Engineer: The target is a DUF5666 domain-containing protein from Limisphaerales: MAATAIMLGATMVQGAAAPSQNTVPPPAAKTSKRNPPFVGVVQKVDITKGTLTLNGKDGGRVFYVTSESRITKNGQPAKLTDAKVGEEAAGTFKDEDGKRYAVTLRLGPKPEPNPATK

The starting antibody Fv is: VH: QVQLVQSGAEVKKPGSSVKVSCKASGGTFSSYAFSWVRQAPGQGLEWMGGIVPIFGKTNYAQKFQGRVTITADESTSTAYMELSSLRSEDTAVYYCARHIRFYYSDGVYWYDGLDIWGQGTTVTVSS VL: QSALTQPASVSASPGQSITISCTGTSSDIEIVDFDSWYQQHPGKAPKLLIFDVDDRASGVSHRFSGSKSGNTASLTISGLQAEDEADYYCASETIDLELVFGTGTKVTVL

Predicted structure:
Amino acid sequence: MAATAIMLGATMVQGAAAPSQNTVPPPAAKTSKRNPPFVGVVQKVDITKGTLTLNGKDGGRVFYVTSESRITKNGQPAKLTDAKVGEEAAGTFKDEDGKRYAVTLRLGPKPEPNPATK
Amino acid sequence: QVQLVQSGAEVKKPGSSVKVSCKASGGTFSSYAFSWVRQAPGQGLEWMGGIVPIFGKTNYAQKFQGRVTITADESTSTAYMELSSLRSEDTAVYYCARHIRFYYSDGVYWYDGLDIWGQGTTVTVSS
Amino acid sequence: QSALTQPASVSASPGQSITISCTGTSSDIEIVDFDSWYQQHPGKAPKLLIFDVDDRASGVSHRFSGSKSGNTASLTISGLQAEDEADYYCASETIDLELVFGTGTKVTVL
């Protein structure tokens, strides 16, 4: 495919600088004390297990959604039952015993800024 | 020692564009993420967007989406911010700044604090 | 309108301790957790004090400490000195990876 040709031709012709080849994630120097973010597209919702599966490798990325998870949709409080397969979801999670627990979870796309009503 | 040196002050008319440069010296440019932050006179700090140069990944504040373009040139260790369709309320000091760290988790890049700041570039938009 | 609200001003006498709060106030912004604090003297670029919740940046006095509880982060300045008179900003990253600065706090040393 043209990826190699694009790297060679465009970069070499445009000047002294070549753009870095897009590669695997950078090495982590330290872990953060903050809950890491996630974003993806909902592949599966399991209300009985309390899980949300987003797109990803190896059958997707599973997030446990609990009563402590803060869920929103369209800027309003929501429940896991409001999740829809095929829609975006984003949030933050913590890893406990190899499981990802949603701390915050936004169902659907990023909401538009609130209109000025006051 | 790491320094960020920005291009000089600009006076612009409404409707035009401005492009500010930010040259890093004394450190590895491709190992860091960079942000642009502006400050209108007498006002607080406002983030505009950022870039991870080695991967060409950009992220923009929703307020500036469509008007701001952030780029980087690794060969010259220089980041750029271009703001188009200028208005008088775009009058501000524009800073570039380096994130002390960035992280990758679950398909996304995310950042820590801004440890090195450029000297700032004053952009005045007036007719 | 800012998602991170700080008191507009705080004042105290030299040698006293002060605490500046930073509170998330908008349900429209999901915060990745609190991350950093900045000091800005008039006419100068901001300077990083605290990152990753409570880590001090290189060269920053131990008189500065960060903490958080719930939806509020705090910067404490102990042993207040004249040079601490400045503006202070908190910052956090949203789940959409936008950086948001707080409204800013002017510290006056009496």

Analyst: None of these binders has been made or assayed, so every structure and outcome is a prediction.

Engineer: Numbering each chain sequentially, what does heavy F102Y + light I95D do?

Analyst: The pair is predicted to be harmless but no improvement, so the start remains the working design. Heavy F102 has no steady partner, while the tyrosine rests against target P26 and P27. At light 95, aspartate keeps isoleucine's contact with target A90 and G91 and replaces packing against target R106 with a salt bridge.

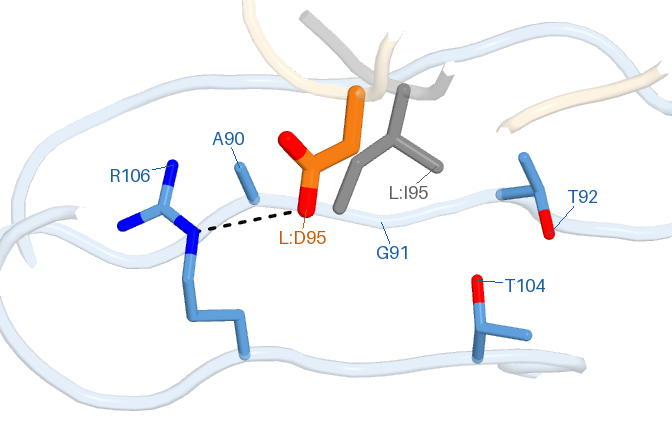
Light I95D is shown near target A90, G91 and R106, with the old side chain gray, the new one orange and target residues blue. In every panel, a dashed line is a polar contact in that particular model; only those that persist from model to model count as bonds in the text.

Engineer: What about light D28N?

Analyst: By the score it is about level, and it is not kept. The CDR-L1 aspartate only grazes target G75 and N114, and asparagine makes no lasting contact, so this charge probably contributes little.

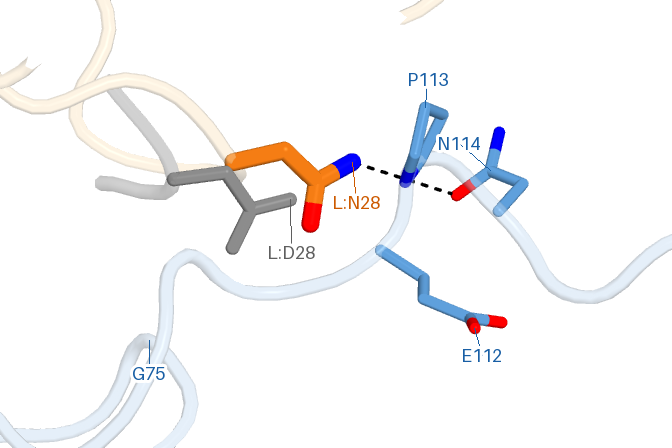
Light D28N is shown with target G75, P113 and N114.

Engineer: How does heavy Y109L + light D35N fare?

Analyst: It is expected to be a weaker binder and is dropped. Heavy Y109 has no stable contact, whereas light D35 forms a salt bridge with target R34, which neutral asparagine cannot do. That loss is a plausible cause, but the variant cannot be placed reliably on the target.

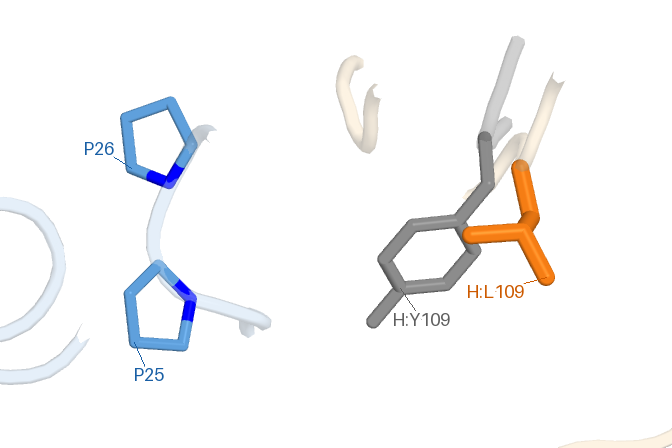
Heavy Y109L is shown with target P25 and P26.

Engineer: And heavy D112Y, in CDR-H3?

Analyst: That is predicted to be harmful, so aspartate stays. Tyrosine lies against target R34 and hydrogen-bonds to target S32, but gives up aspartate's salt bridge to that arginine. As the pose shifts, heavy D106 also loses its bridge to target R61. The new contacts apparently do not repay the lost charge pairing.

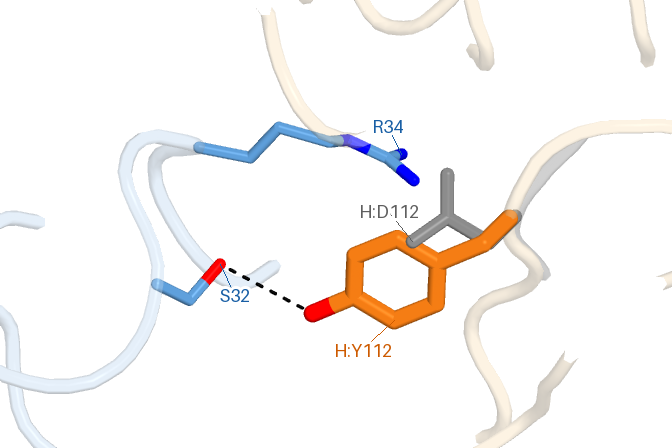
Heavy D112Y is shown with target S32 and R34, with the old binder laid onto the new pose.

Engineer: What happens with heavy Y103E + V108I?

Analyst: The variant is far inferior by the score and is discarded. In the working design, heavy Y103 covers target T31 and S32, and heavy V108 meets target P37. Glutamate removes an aromatic surface and isoleucine adds bulk. Either might disturb the fit, but there is no dependable pose to show how.

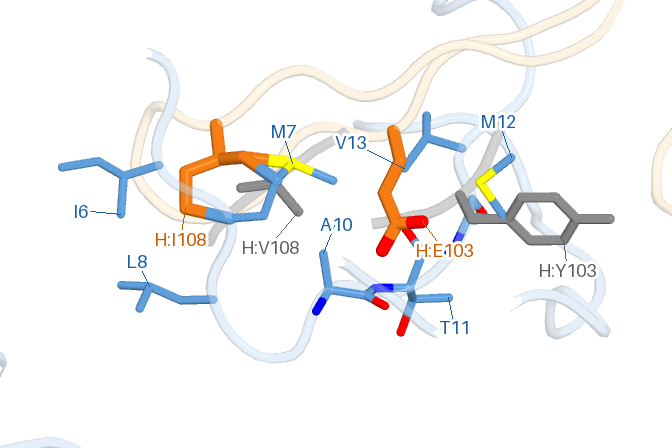
Heavy Y103E + V108I is shown with target residues including T11, M12 and V13.

Engineer: What does heavy Y109M do alone?

Analyst: It is predicted to be tolerated, without a gain, so tyrosine remains. Neither side chain holds a steady contact with the target. This points toward light D35N as the trouble in the earlier pair, although that step put leucine here.

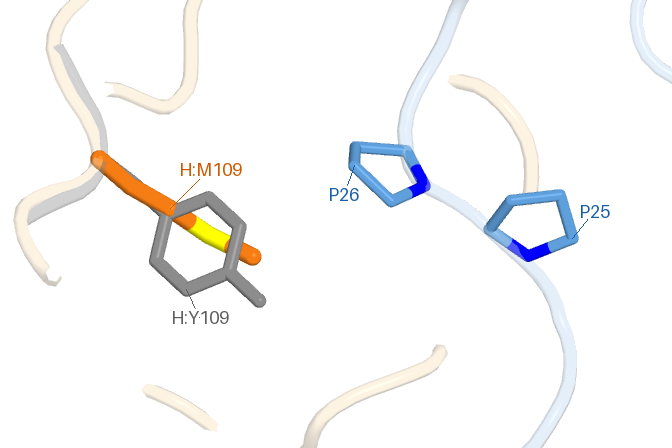
Heavy Y109M is shown with target P25 and P26.

Engineer: How about heavy D106I + light D52W?

Analyst: A much weaker binder is expected, and neither mutation is kept. Heavy D106 forms salt bridges with target R61 and R100. Light D52 pairs with target R34 and hydrogen-bonds to target S32 and the K33 backbone. Hydrophobic replacements seem poorly suited to these basic patches, though the variant's pose is too uncertain to confirm that.

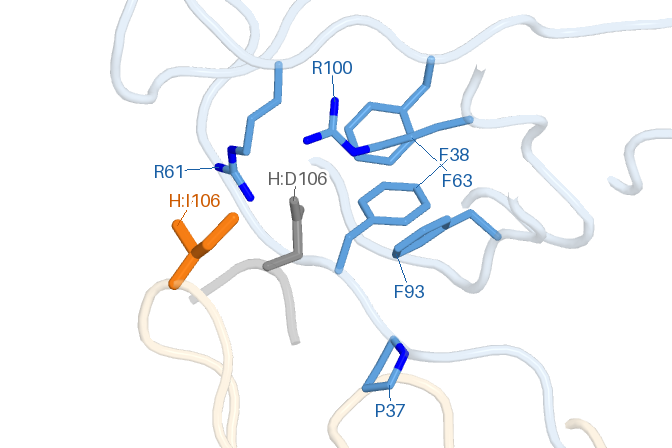
Heavy D106I is shown with target R61, F93 and R100, with the variant laid onto the earlier design's pose.

Engineer: What comes of heavy Y111F + light E93R?

Analyst: This pair is predicted to be advantageous and becomes the working design. Heavy 111 keeps its backbone hydrogen bond to target R34, which needs no ring hydroxyl. Light E93 only brushes target R34, while arginine reaches the backbone of target N35 and hydrogen-bonds there. That bond may outweigh placing a positive charge near target R34, but the step does not separate the two mutations.

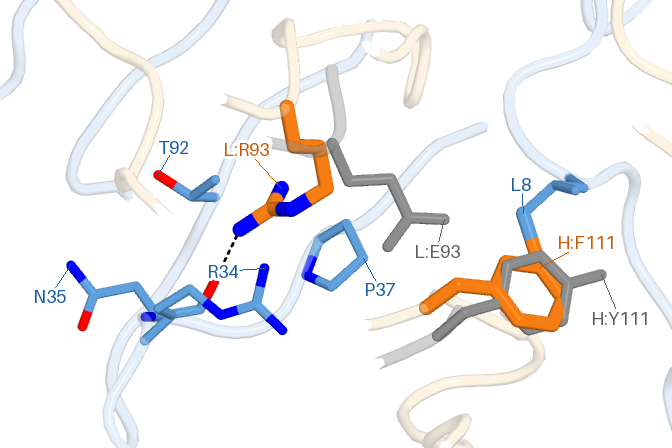
Heavy Y111F + light E93R is shown with target R34, N35 and P37.

Engineer: And light L97Q, in CDR-L3?

Analyst: By the score it is far superior, and it is carried forward. Both leucine and glutamine sit against target P37, so the local contact does not explain the gain. The pose shifts, bringing heavy D106 against target F38, heavy V108 against target V39 and light V32 against target T92, while some contacts with target P27, K33 and F93 go. The polar side chain may favor a better overall seating.

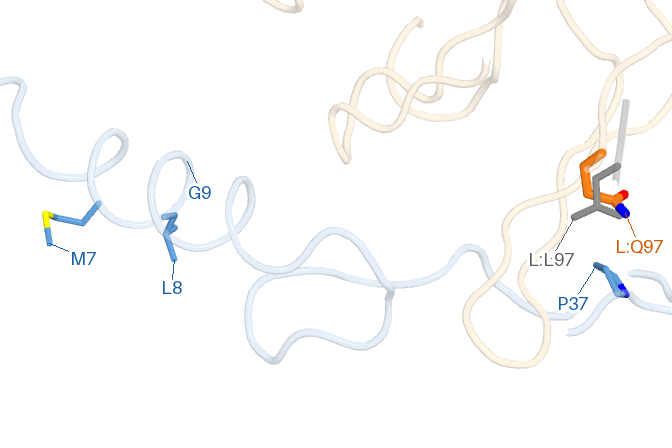
Light L97Q is shown with target M7, L8, G9 and P37.

Engineer: What is the effect of light I29L + F34P?

Analyst: Together they are predicted to be helpful, and both join the working design. Leucine retains isoleucine's backbone hydrogen bond to target R70 and contact with target T72, and extends to target Q76 and P77. Light F34 only skims target R34, and proline has no steady partner. Broader packing or a stiffer CDR-L1 could be responsible.

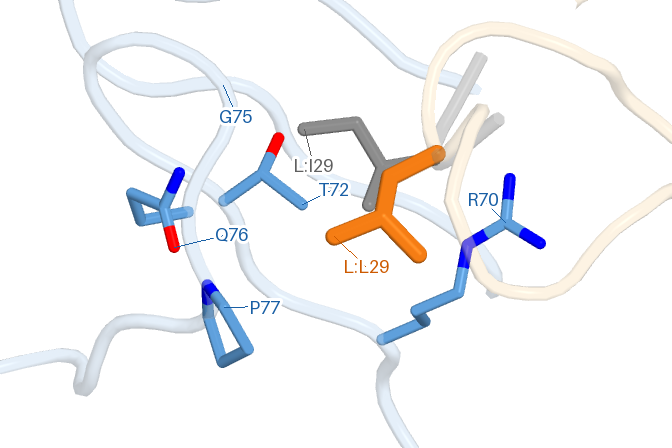
Light I29L is shown with target R70, T72, Q76 and P77.

Engineer: Where does heavy I54V + light R93H land?

Analyst: It is predicted to be severely damaging, so the working design stands. Heavy 54 makes no consistent contact with either side chain. Histidine at light 93 hydrogen-bonds to target R34 but loses arginine's bond to the target N35 backbone, and heavy S105 loses its bond to the target P37 backbone. Arginine's reach may matter more than its charge repulsion, though the valine could also contribute.

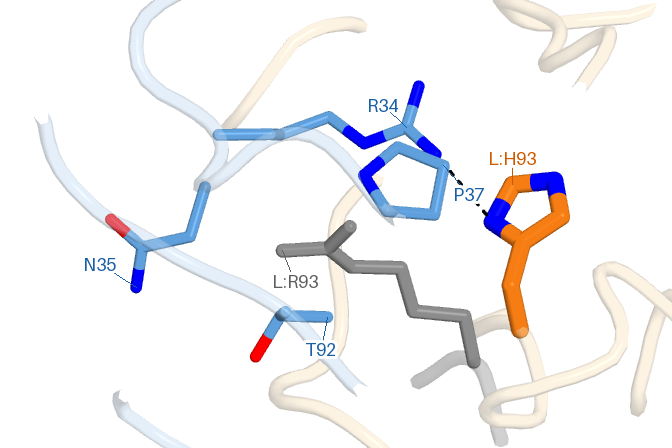
Light R93H is shown with target R34, N35 and P37.

Engineer: What about heavy I54L + light D96E?

Analyst: That combination is inferior by the score and is set aside. Heavy 54 again has no steady partner. Glutamate at light 96 preserves the salt bridges to target R106 and K110 and remains near acidic target E88. However, light L29 loses its backbone bond to target R70, and light I95 leaves target R106. The longer acid may nudge neighboring contacts out of place.

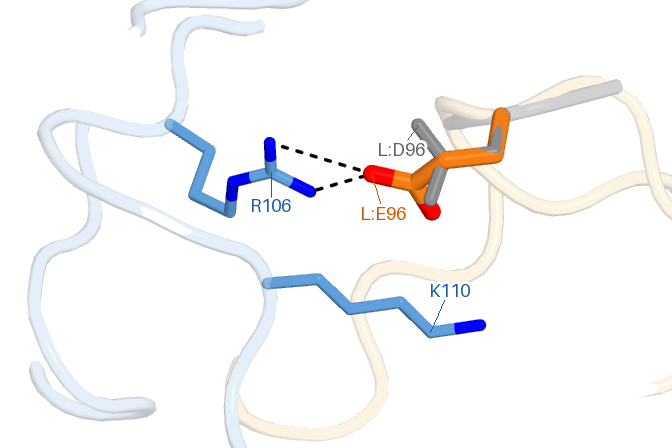
Light D96E is shown with target R106 and K110.

Engineer: How does heavy D106E + light D52M compare?

Analyst: The expectation is a weaker binder, so both aspartates stay. Glutamate adds salt bridges to target R61 and R100, which heavy D106 no longer makes in the working design. Methionine merely leans on target R34, giving up light D52's salt bridge there and its hydrogen bonds to target S32 and K33. Those losses are the likelier cause, although light 52 is never changed alone.

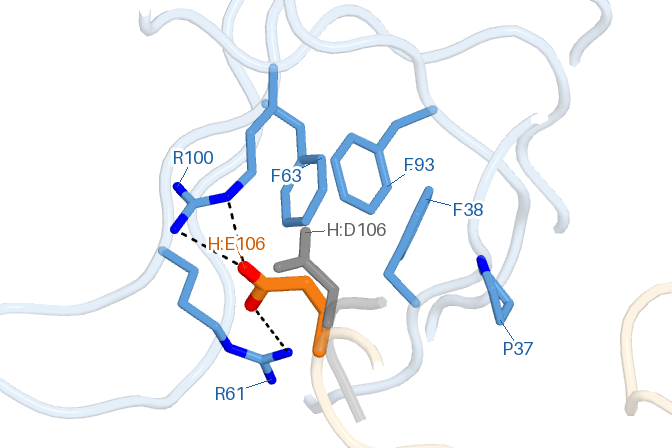
Heavy D106E is shown with target F38, R61, F93 and R100.

Engineer: And light I95L?

Analyst: It is predicted to be harmful and is not adopted. Isoleucine nestles against target A90 and R106, whereas leucine makes only glancing contacts, and light L29 loses its bond to target R70. Aspartate, tolerated here in the starting design, engages both target A90 and R106, so holding those partners may matter more than hydrophobicity.

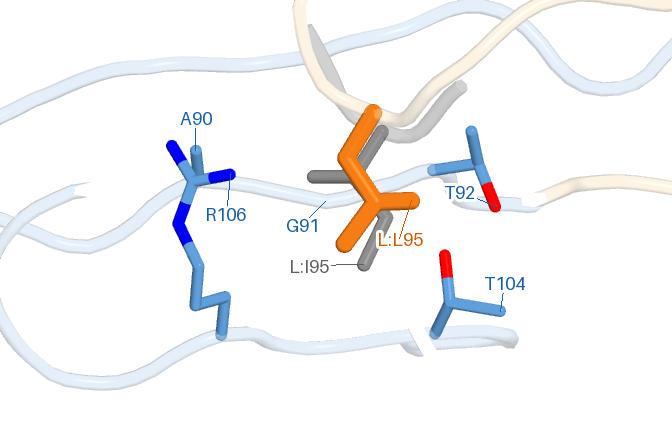
Light I95L is shown with target A90, G91, T92, T104 and R106.

Engineer: Which design is best overall?

Analyst: The one carrying heavy Y111F and light I29L + F34P + E93R + L97Q. It is expected to be a much stronger binder than the start, and its interface is confidently predicted.

Its sequence is: VH: QVQLVQSGAEVKKPGSSVKVSCKASGGTFSSYAFSWVRQAPGQGLEWMGGIVPIFGKTNYAQKFQGRVTITADESTSTAYMELSSLRSEDTAVYYCARHIRFYYSDGVYWFDGLDIWGQGTTVTVSS VL: QSALTQPASVSASPGQSITISCTGTSSDLEIVDPDSWYQQHPGKAPKLLIFDVDDRASGVSHRFSGSKSGNTASLTISGLQAEDEADYYCASRTIDQELVFGTGTKVTVL

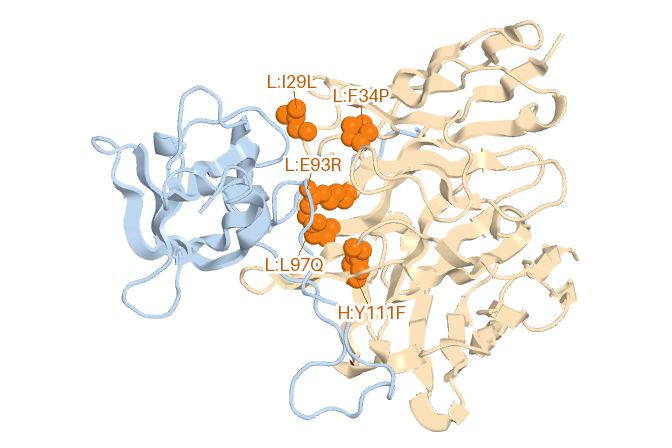
The whole final complex is shown with the target pale blue, the binder pale orange and side chains that differ from the start as orange spheres.

Engineer: What does this target want from a binder?

Analyst: The predictions favor acidic side chains facing its basic ones. Heavy D112, light D35 and light D52 surround target R34, light D54 and D55 meet target K33, and light E30, D96 and E98 engage the patch formed by target R106 and K110. In CDR-H3, aromatic heavy Y103 and W110 and compact heavy V108 cover much of target T31 through V39.

In the light chain, glutamine at 97 has the clearest support, and isoleucine is preferred to leucine at 95. Arginine at 93, reaching the target backbone, and leucine at 29 are also favored, though only as members of pairs.

The predictions argue against removing the acids around target R34, and against assuming that a similar side chain is safe in CDR-L3, where small changes can shift contacts elsewhere in the interface.